The site on this Bacteroidota phosphoribosylpyrophosphate synthetase posed a problem of mixed chemistry. A helix and neighbouring strands present hydrophobic side chains among acids and amides, so a nanobody has to cover greasy surface while satisfying the polar groups it takes out of water.

Target sequence: MKSYDTLSEAINDMTSRGYEHDFQIENDYIKSSKGIKLGPKEFEIIEIHRFEGMSSTDDNEILFVIESNDGTKGYIIDAYGVYGDNISPELLTKFKEKY

Starting nanobody: DVQLVESGGGLVQPGGSLRLSCAASGDTSYIKLMGWYRQAPGKQRELVATIDNDGNASYADSVKGRFTISRDNAKNTVYLQMNSLRPEDTAVYYCNALDVRRGGGLRWYWGQGTLVTVSS

A model of the two together, with the target as the first chain:
């Protein structure tokens, strides 16, 4: 499993490893900037990387490395610790187990 | 929203140098990473360099040792110092910024791009 010391290093390596899709969490799916939508059963979290900022604990981030059932490769970055109110229970369960 | 404005592109001879700037404005409190990408004619956009809020930088192999990314956190500005330029560095250079919020909200903001041409 890869290990990264910084968010900058991790994002650089995501690109070089072909994990190019930048997914964000929406209510009941994740969606890339190119419009790809994946429901909770359509992808797996295959790596998790945590980063702690030097200025405060509020600068902490977590990187989820995502691979879809059909081979789409991407990632999600979240500010550590709390999912938003607009996430479905099924999608929340998928990410909550990795914290 | 975040706005990104690039500057510093232009025509330069092989072996020359340019310094690109990217100023971020608007709601910049949640920006966690800034970077430079480039797109040459007929090619896909590729990562050049990234830098986080703590100043940790990473580079594509093709530019290591020639390009330096830096940032001024007080100005919300990142710079790309490009030295020993080659014709294959010719591209539109795009600044971007990663906004990360609690609850899995991430968003990339992109600038409009600045053209760098390396030619005799």

Plausible as they may be, the structures and binding effects here were all computed, not measured. Numbering is sequential along each chain, not by an antibody scheme, and residues are the nanobody's unless marked as the target's. Each mutant was compared with the parent sequence, the best design up to that point.

## S58A and G104E

With S58A and G104E, predicted binding was stronger, and this became the parent sequence. In CDR2, A58 gave up serine's hydrogen bonds but still lay against target S8 and N12. In CDR3, position 104 lost its backbone bonds, while the L106 backbone gained bonds to target Q24 and I77, possibly a better seating of the loop.

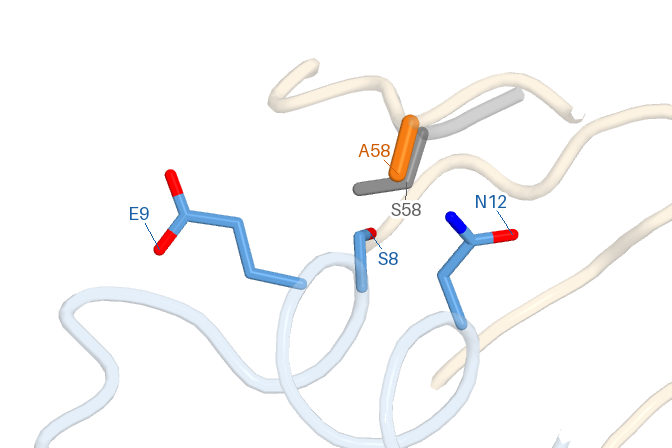
S58A beside target S8, E9 and N12, with the old side chain gray, the new one orange and target residues blue. Only one of the repeated predictions is pictured each time, with dashes for its possible hydrogen bonds; only those that persist from model to model count as bonds in the text.

## I51L and D52P

I51L with D52P was predicted to weaken binding greatly, and no reliable pose emerged. I51 had only grazed target S8, whereas the D52 backbone had hydrogen-bonded to it. Proline, rigid and lacking an amide hydrogen, may have disrupted that arrangement.

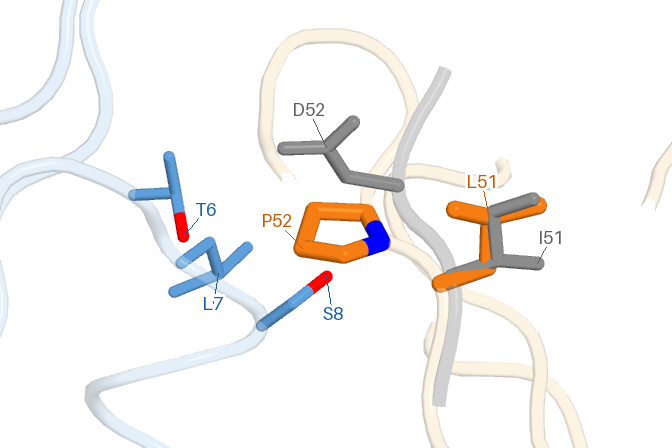
I51L and D52P laid onto the earlier pose, near target T6, L7 and S8.

## D52T and D54P

The modelled interface deteriorated sharply with D52T and D54P. D52 had bonded to target S8 and D54 had rested on target M54. The mutant could not be placed confidently, so distortion of the CDR2 turn is only a guess.

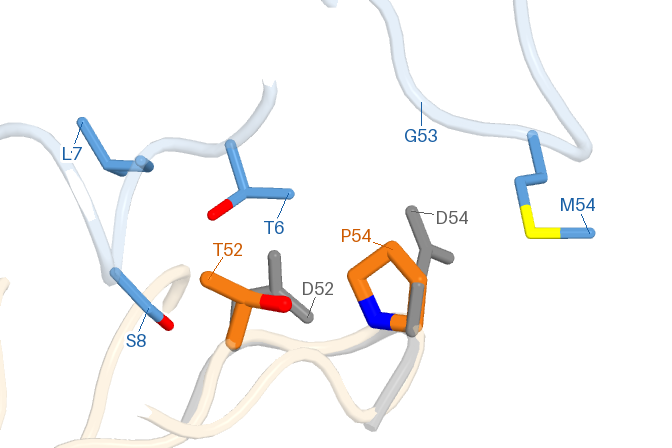
D52T and D54P laid onto the earlier pose, near target S8, G53 and M54.

## G103T and G105K

G103T and G105K gave weaker predicted binding and an uncertain pose. Both CDR3 glycines had made backbone hydrogen bonds to target D78, perhaps using conformations that other residues adopt less readily.

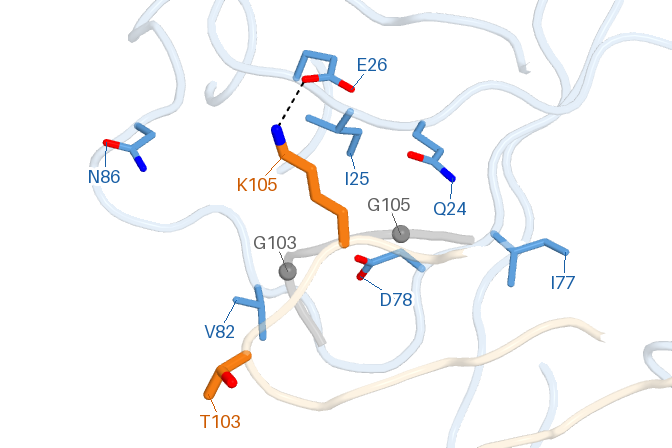
G103T and G105K near target Q24, I77 and D78.

## N56G, R101Y and L106Y

The modelled interface improved with N56G, R101Y and L106Y, and all three were carried forward. Y106 kept leucine's packing on the target strands, extended it to target F23 and Q24, and hydrogen-bonded to the backbone of target D22, F23 and Y75. G56 lost contact with target T6 and position 101 stayed peripheral. Y106, a broad ring with a polar tip, is therefore the likeliest contributor, though it was not tested alone.

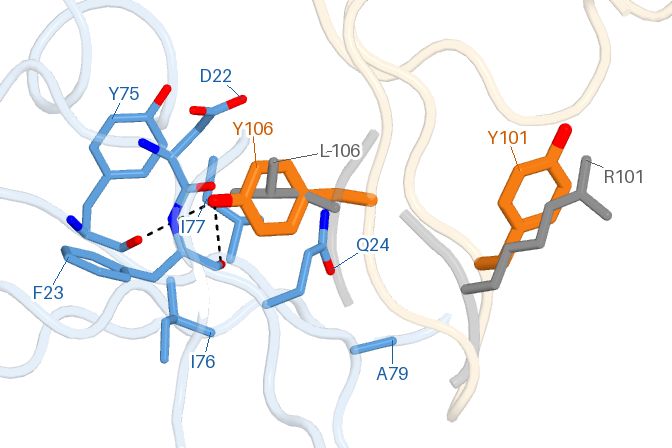
L106Y and R101Y with target D22, F23, Q24, Y75 and A79.

## D54V and A58Q

Predicted binding was weaker with D54V and A58Q. V54 still touched target M54, and Q58 added contact with target E9, but T50 and G56 lost their hydrogen bonds to target S8. The longer glutamine may have nudged CDR2 off the helix.

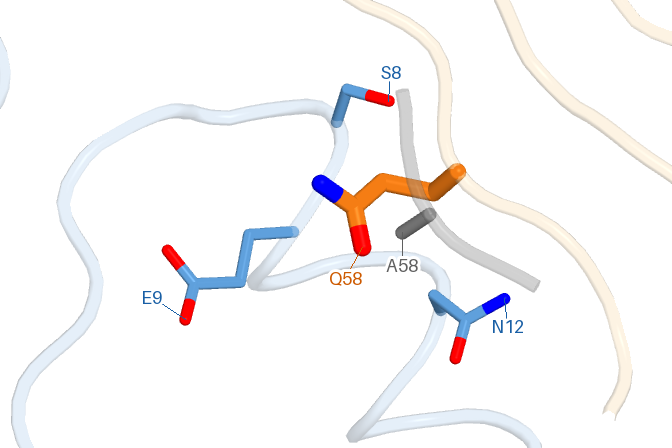
A58Q beside target S8, E9 and N12.

## K32L and G56H

K32L and G56H made predicted binding much weaker. In CDR1, leucine still lay against target E61 but could not replace lysine's salt bridge, while H56 gained contact with target T6. Removing a positive charge beside acidic surface was plausibly costly.

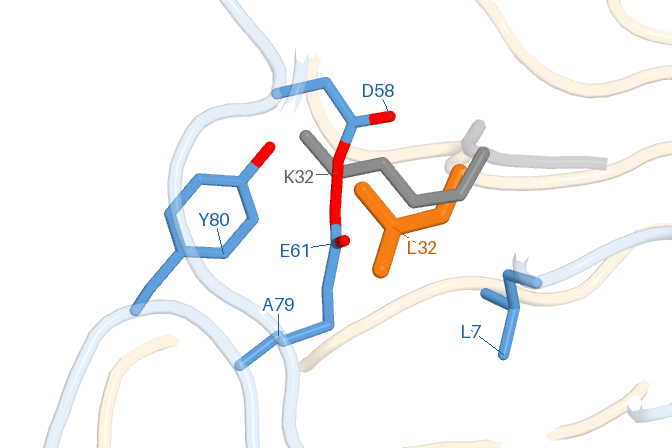
K32L near target D58, E61 and Y80.

## T50I, A58G and Y106G

Together, T50I, A58G and Y106G were predicted to weaken binding. I50 reached target I11 but lost the hydrogen bond to target S8, and G58 scarcely met the helix. G106 exchanged all of tyrosine's strand contacts for a backbone bond to target D78, probably a poor trade.

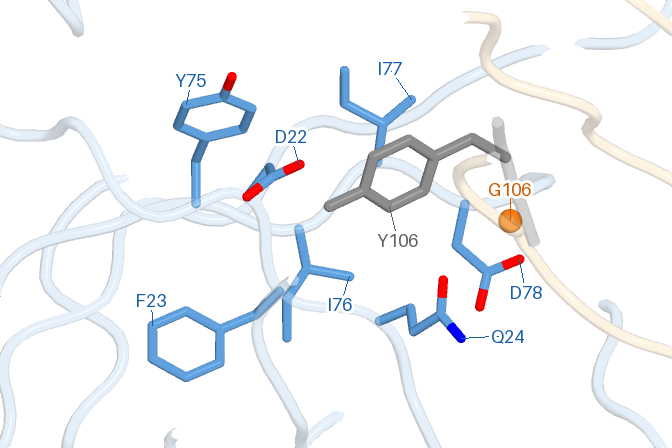
Y106G with target D22 to Q24 and Y75 to D78.

## Y59F, L98I and G105A

With Y59F, L98I and G105A, the modelled interface deteriorated badly, leaving no trustworthy pose. The Y59 backbone had bonded to target N12, L98 had leaned on target I77, and G105 had skimmed the strands. These are conservative changes, so the fit may depend on precise shape.

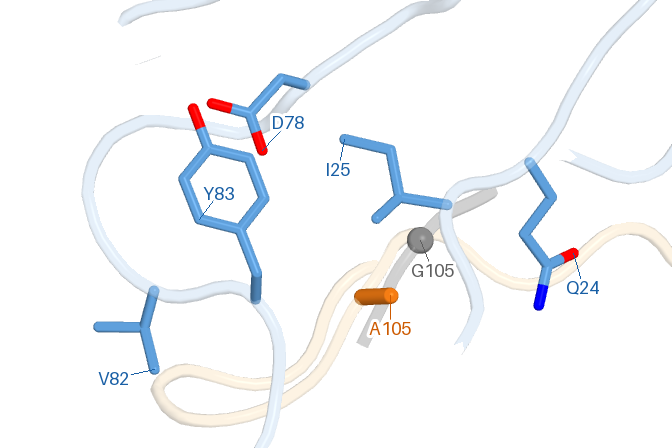
G105A near target Q24, I25 and D78.

## Y59E and V100H

Y59E plus V100H gave weaker predicted binding, and the nanobody shifted. E59 lost the backbone bond to target N12, and H100 gave up valine's packing against target D78 for glancing contacts with nearby loops.

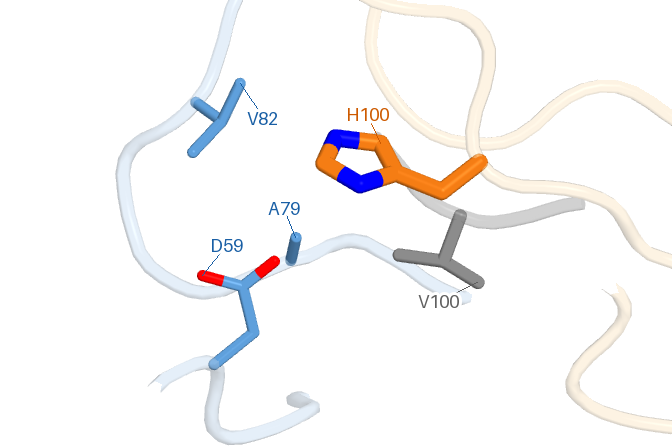
V100H near target D59, A79 and V82, with the old binder laid onto the new pose.

## A57S, Y59A and G103A

The modelled interface deteriorated with A57S, Y59A and G103A. In a shifted pose, A103 found a backbone bond to target G84, while S57 stayed marginal. Positions 50 and 59 lost their hydrogen bonds to the target helix, which may have outweighed that gain.

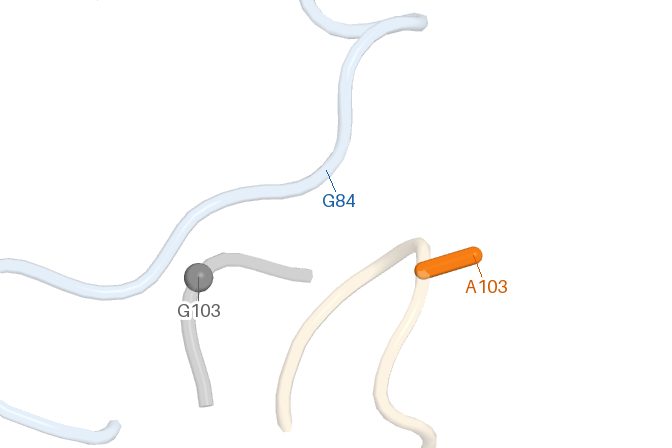
G103A near target G84, with the old binder laid onto the new pose.

## T50Q and G105Y

Predicted binding was far weaker for T50Q with G105Y. Q50 touched target I11 instead of bonding to target S8, and G56 lost its bond to that serine too. Y105 merely brushed target Q24, apparently adding bulk for little return.

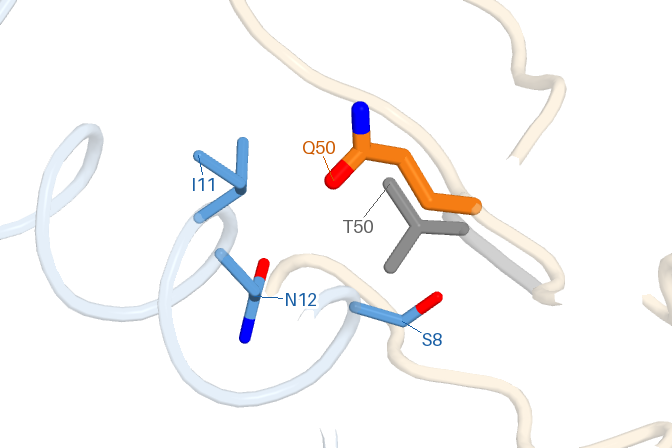
T50Q beside target S8, I11 and N12.

## Y30H and G56N

Y30H and the reversion G56N were predicted to strengthen binding, and both entered the parent sequence. N56 recovered contact with target T6 and kept the backbone bond to target S8. H30, like the tyrosine before it, had no lasting target contact, and K32 lost its salt bridge to target E61, so the contacts explain the gain only partly.

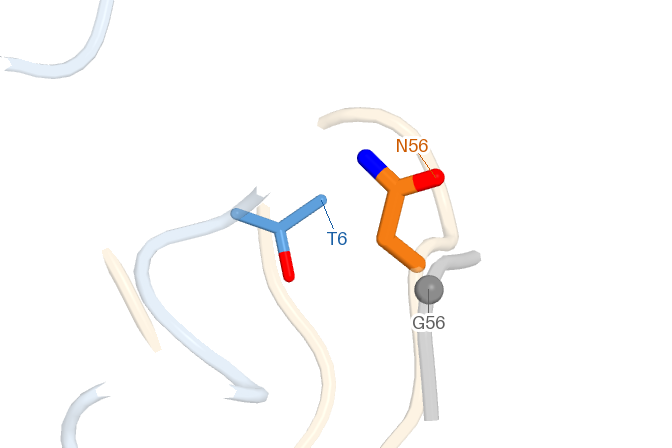
G56N beside target T6.

## V100I and R107T

V100I and R107T led to weaker predicted binding. I100 traded contact with target D78 for target E61, while position 107 made no steady contact either way. Neither observation clearly accounts for the loss.

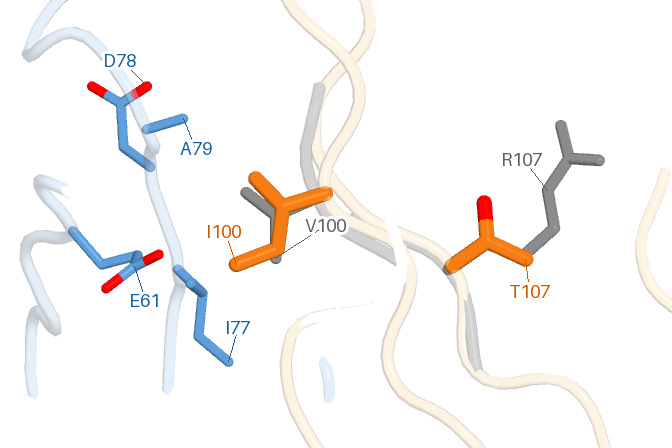
V100I and R107T with target E61, I77, D78 and A79.

## L33K and G105V

L33K with G105V was predicted to weaken binding severely, and no pose was dependable. L33 had nestled against target L7, S8 and I11, a largely hydrophobic patch likely to resist a buried charge. Valine may also have strained CDR3.

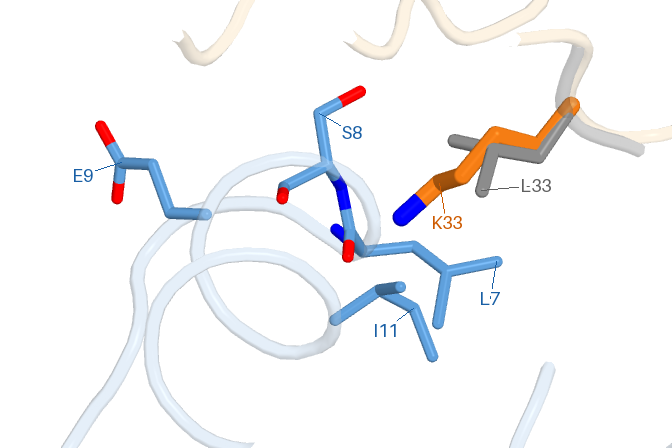
L33K laid onto the earlier pose, near target L7, S8 and I11.

## I51F and Y59H

I51F and Y59H left predicted binding about the same and were not kept. F51 remained marginal and H59 lost the backbone bond to target N12, but new hydrogen bonds from D52 to target S8 may have compensated.

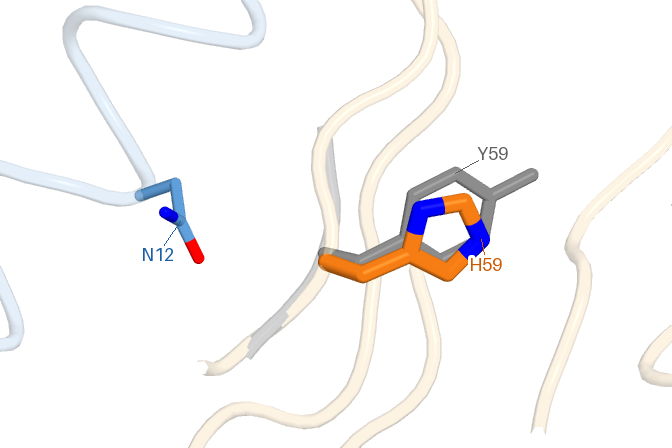
Y59H beside target N12.

## D54W and Y101W

With D54W and Y101W, predicted binding was essentially unchanged, and the parent sequence stood. W54 spread from target M54 onto G53, W101 only grazed target A79, and K32 regained its salt bridge to target E61. Both positions seemed to accept bulk without profiting from it.

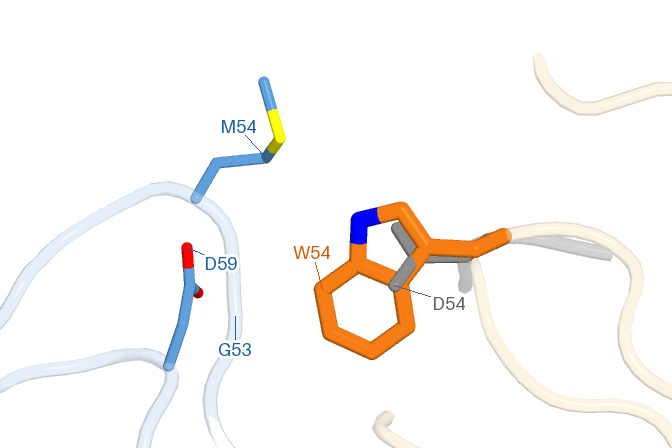
D54W near target G53, M54 and D59.

## L98W and Y106V

The modelled interface deteriorated greatly with L98W and Y106V, and the nanobody had no convincing placement. Tryptophan may have crowded the spot where L98 met target I77, and valine has neither tyrosine's reach across the strands nor its hydroxyl.

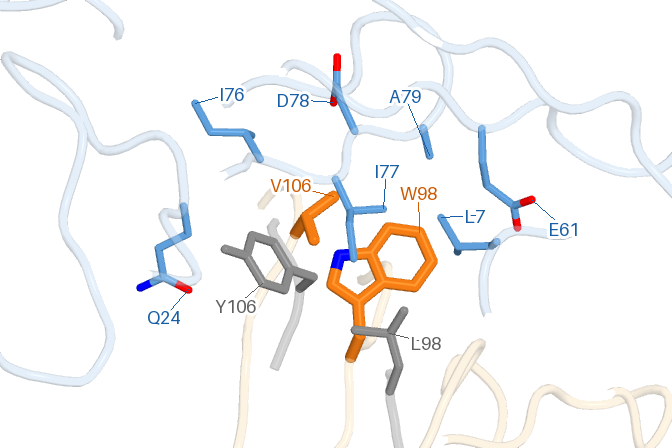
L98W and Y106V near target Q24, I76 and I77.

## What the target wants

The best design came from the Y30H and G56N mutant. It differed from the start by Y30H, S58A, R101Y, G104E and L106Y, and its predicted binding was far stronger, although the interface was modelled with only moderate confidence.

Final sequence: DVQLVESGGGLVQPGGSLRLSCAASGDTSHIKLMGWYRQAPGKQRELVATIDNDGNAAYADSVKGRFTISRDNAKNTVYLQMNSLRPEDTAVYYCNALDVYRGEGYRWYWGQGTLVTVSS

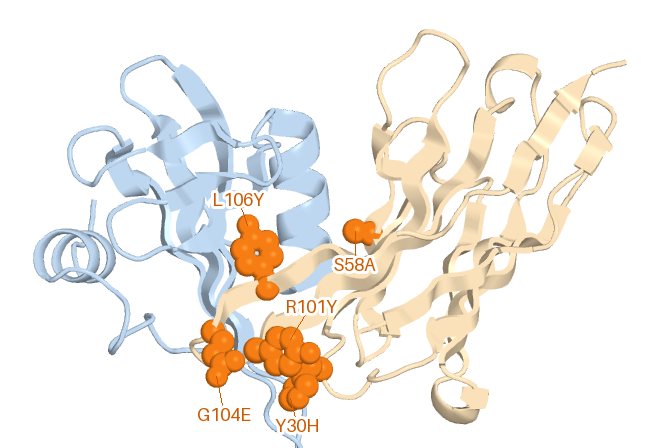
The whole final complex, with the target pale blue, the binder pale orange and side chains that differ from the start as orange spheres.

The predictions favor a binder that holds both helix and strands. On the helix, that means hydrophobic L33 against target L7 and I11, framework L47 against target N12 and T15, a compact alanine at 58, and hydrogen bonds to target S8 from T50 and the backbones of D52 and N56. On the strands, they favor tyrosine at 106, which both packs and bonds to backbone, supported by aliphatic L98 and V100 on target I77 and by W108 bonding to target Y75. K32 supplies a positive charge beside target D59 and E61.

Changes always came in groups, so individual preferences remain inferences. The predictions argue against proline in the CDR2 turn, a charge at 33, longer side chains at 50 or 58, and small ones at 106. They also favor keeping glycine at 103 and 105, since every mutant that replaced either fared worse.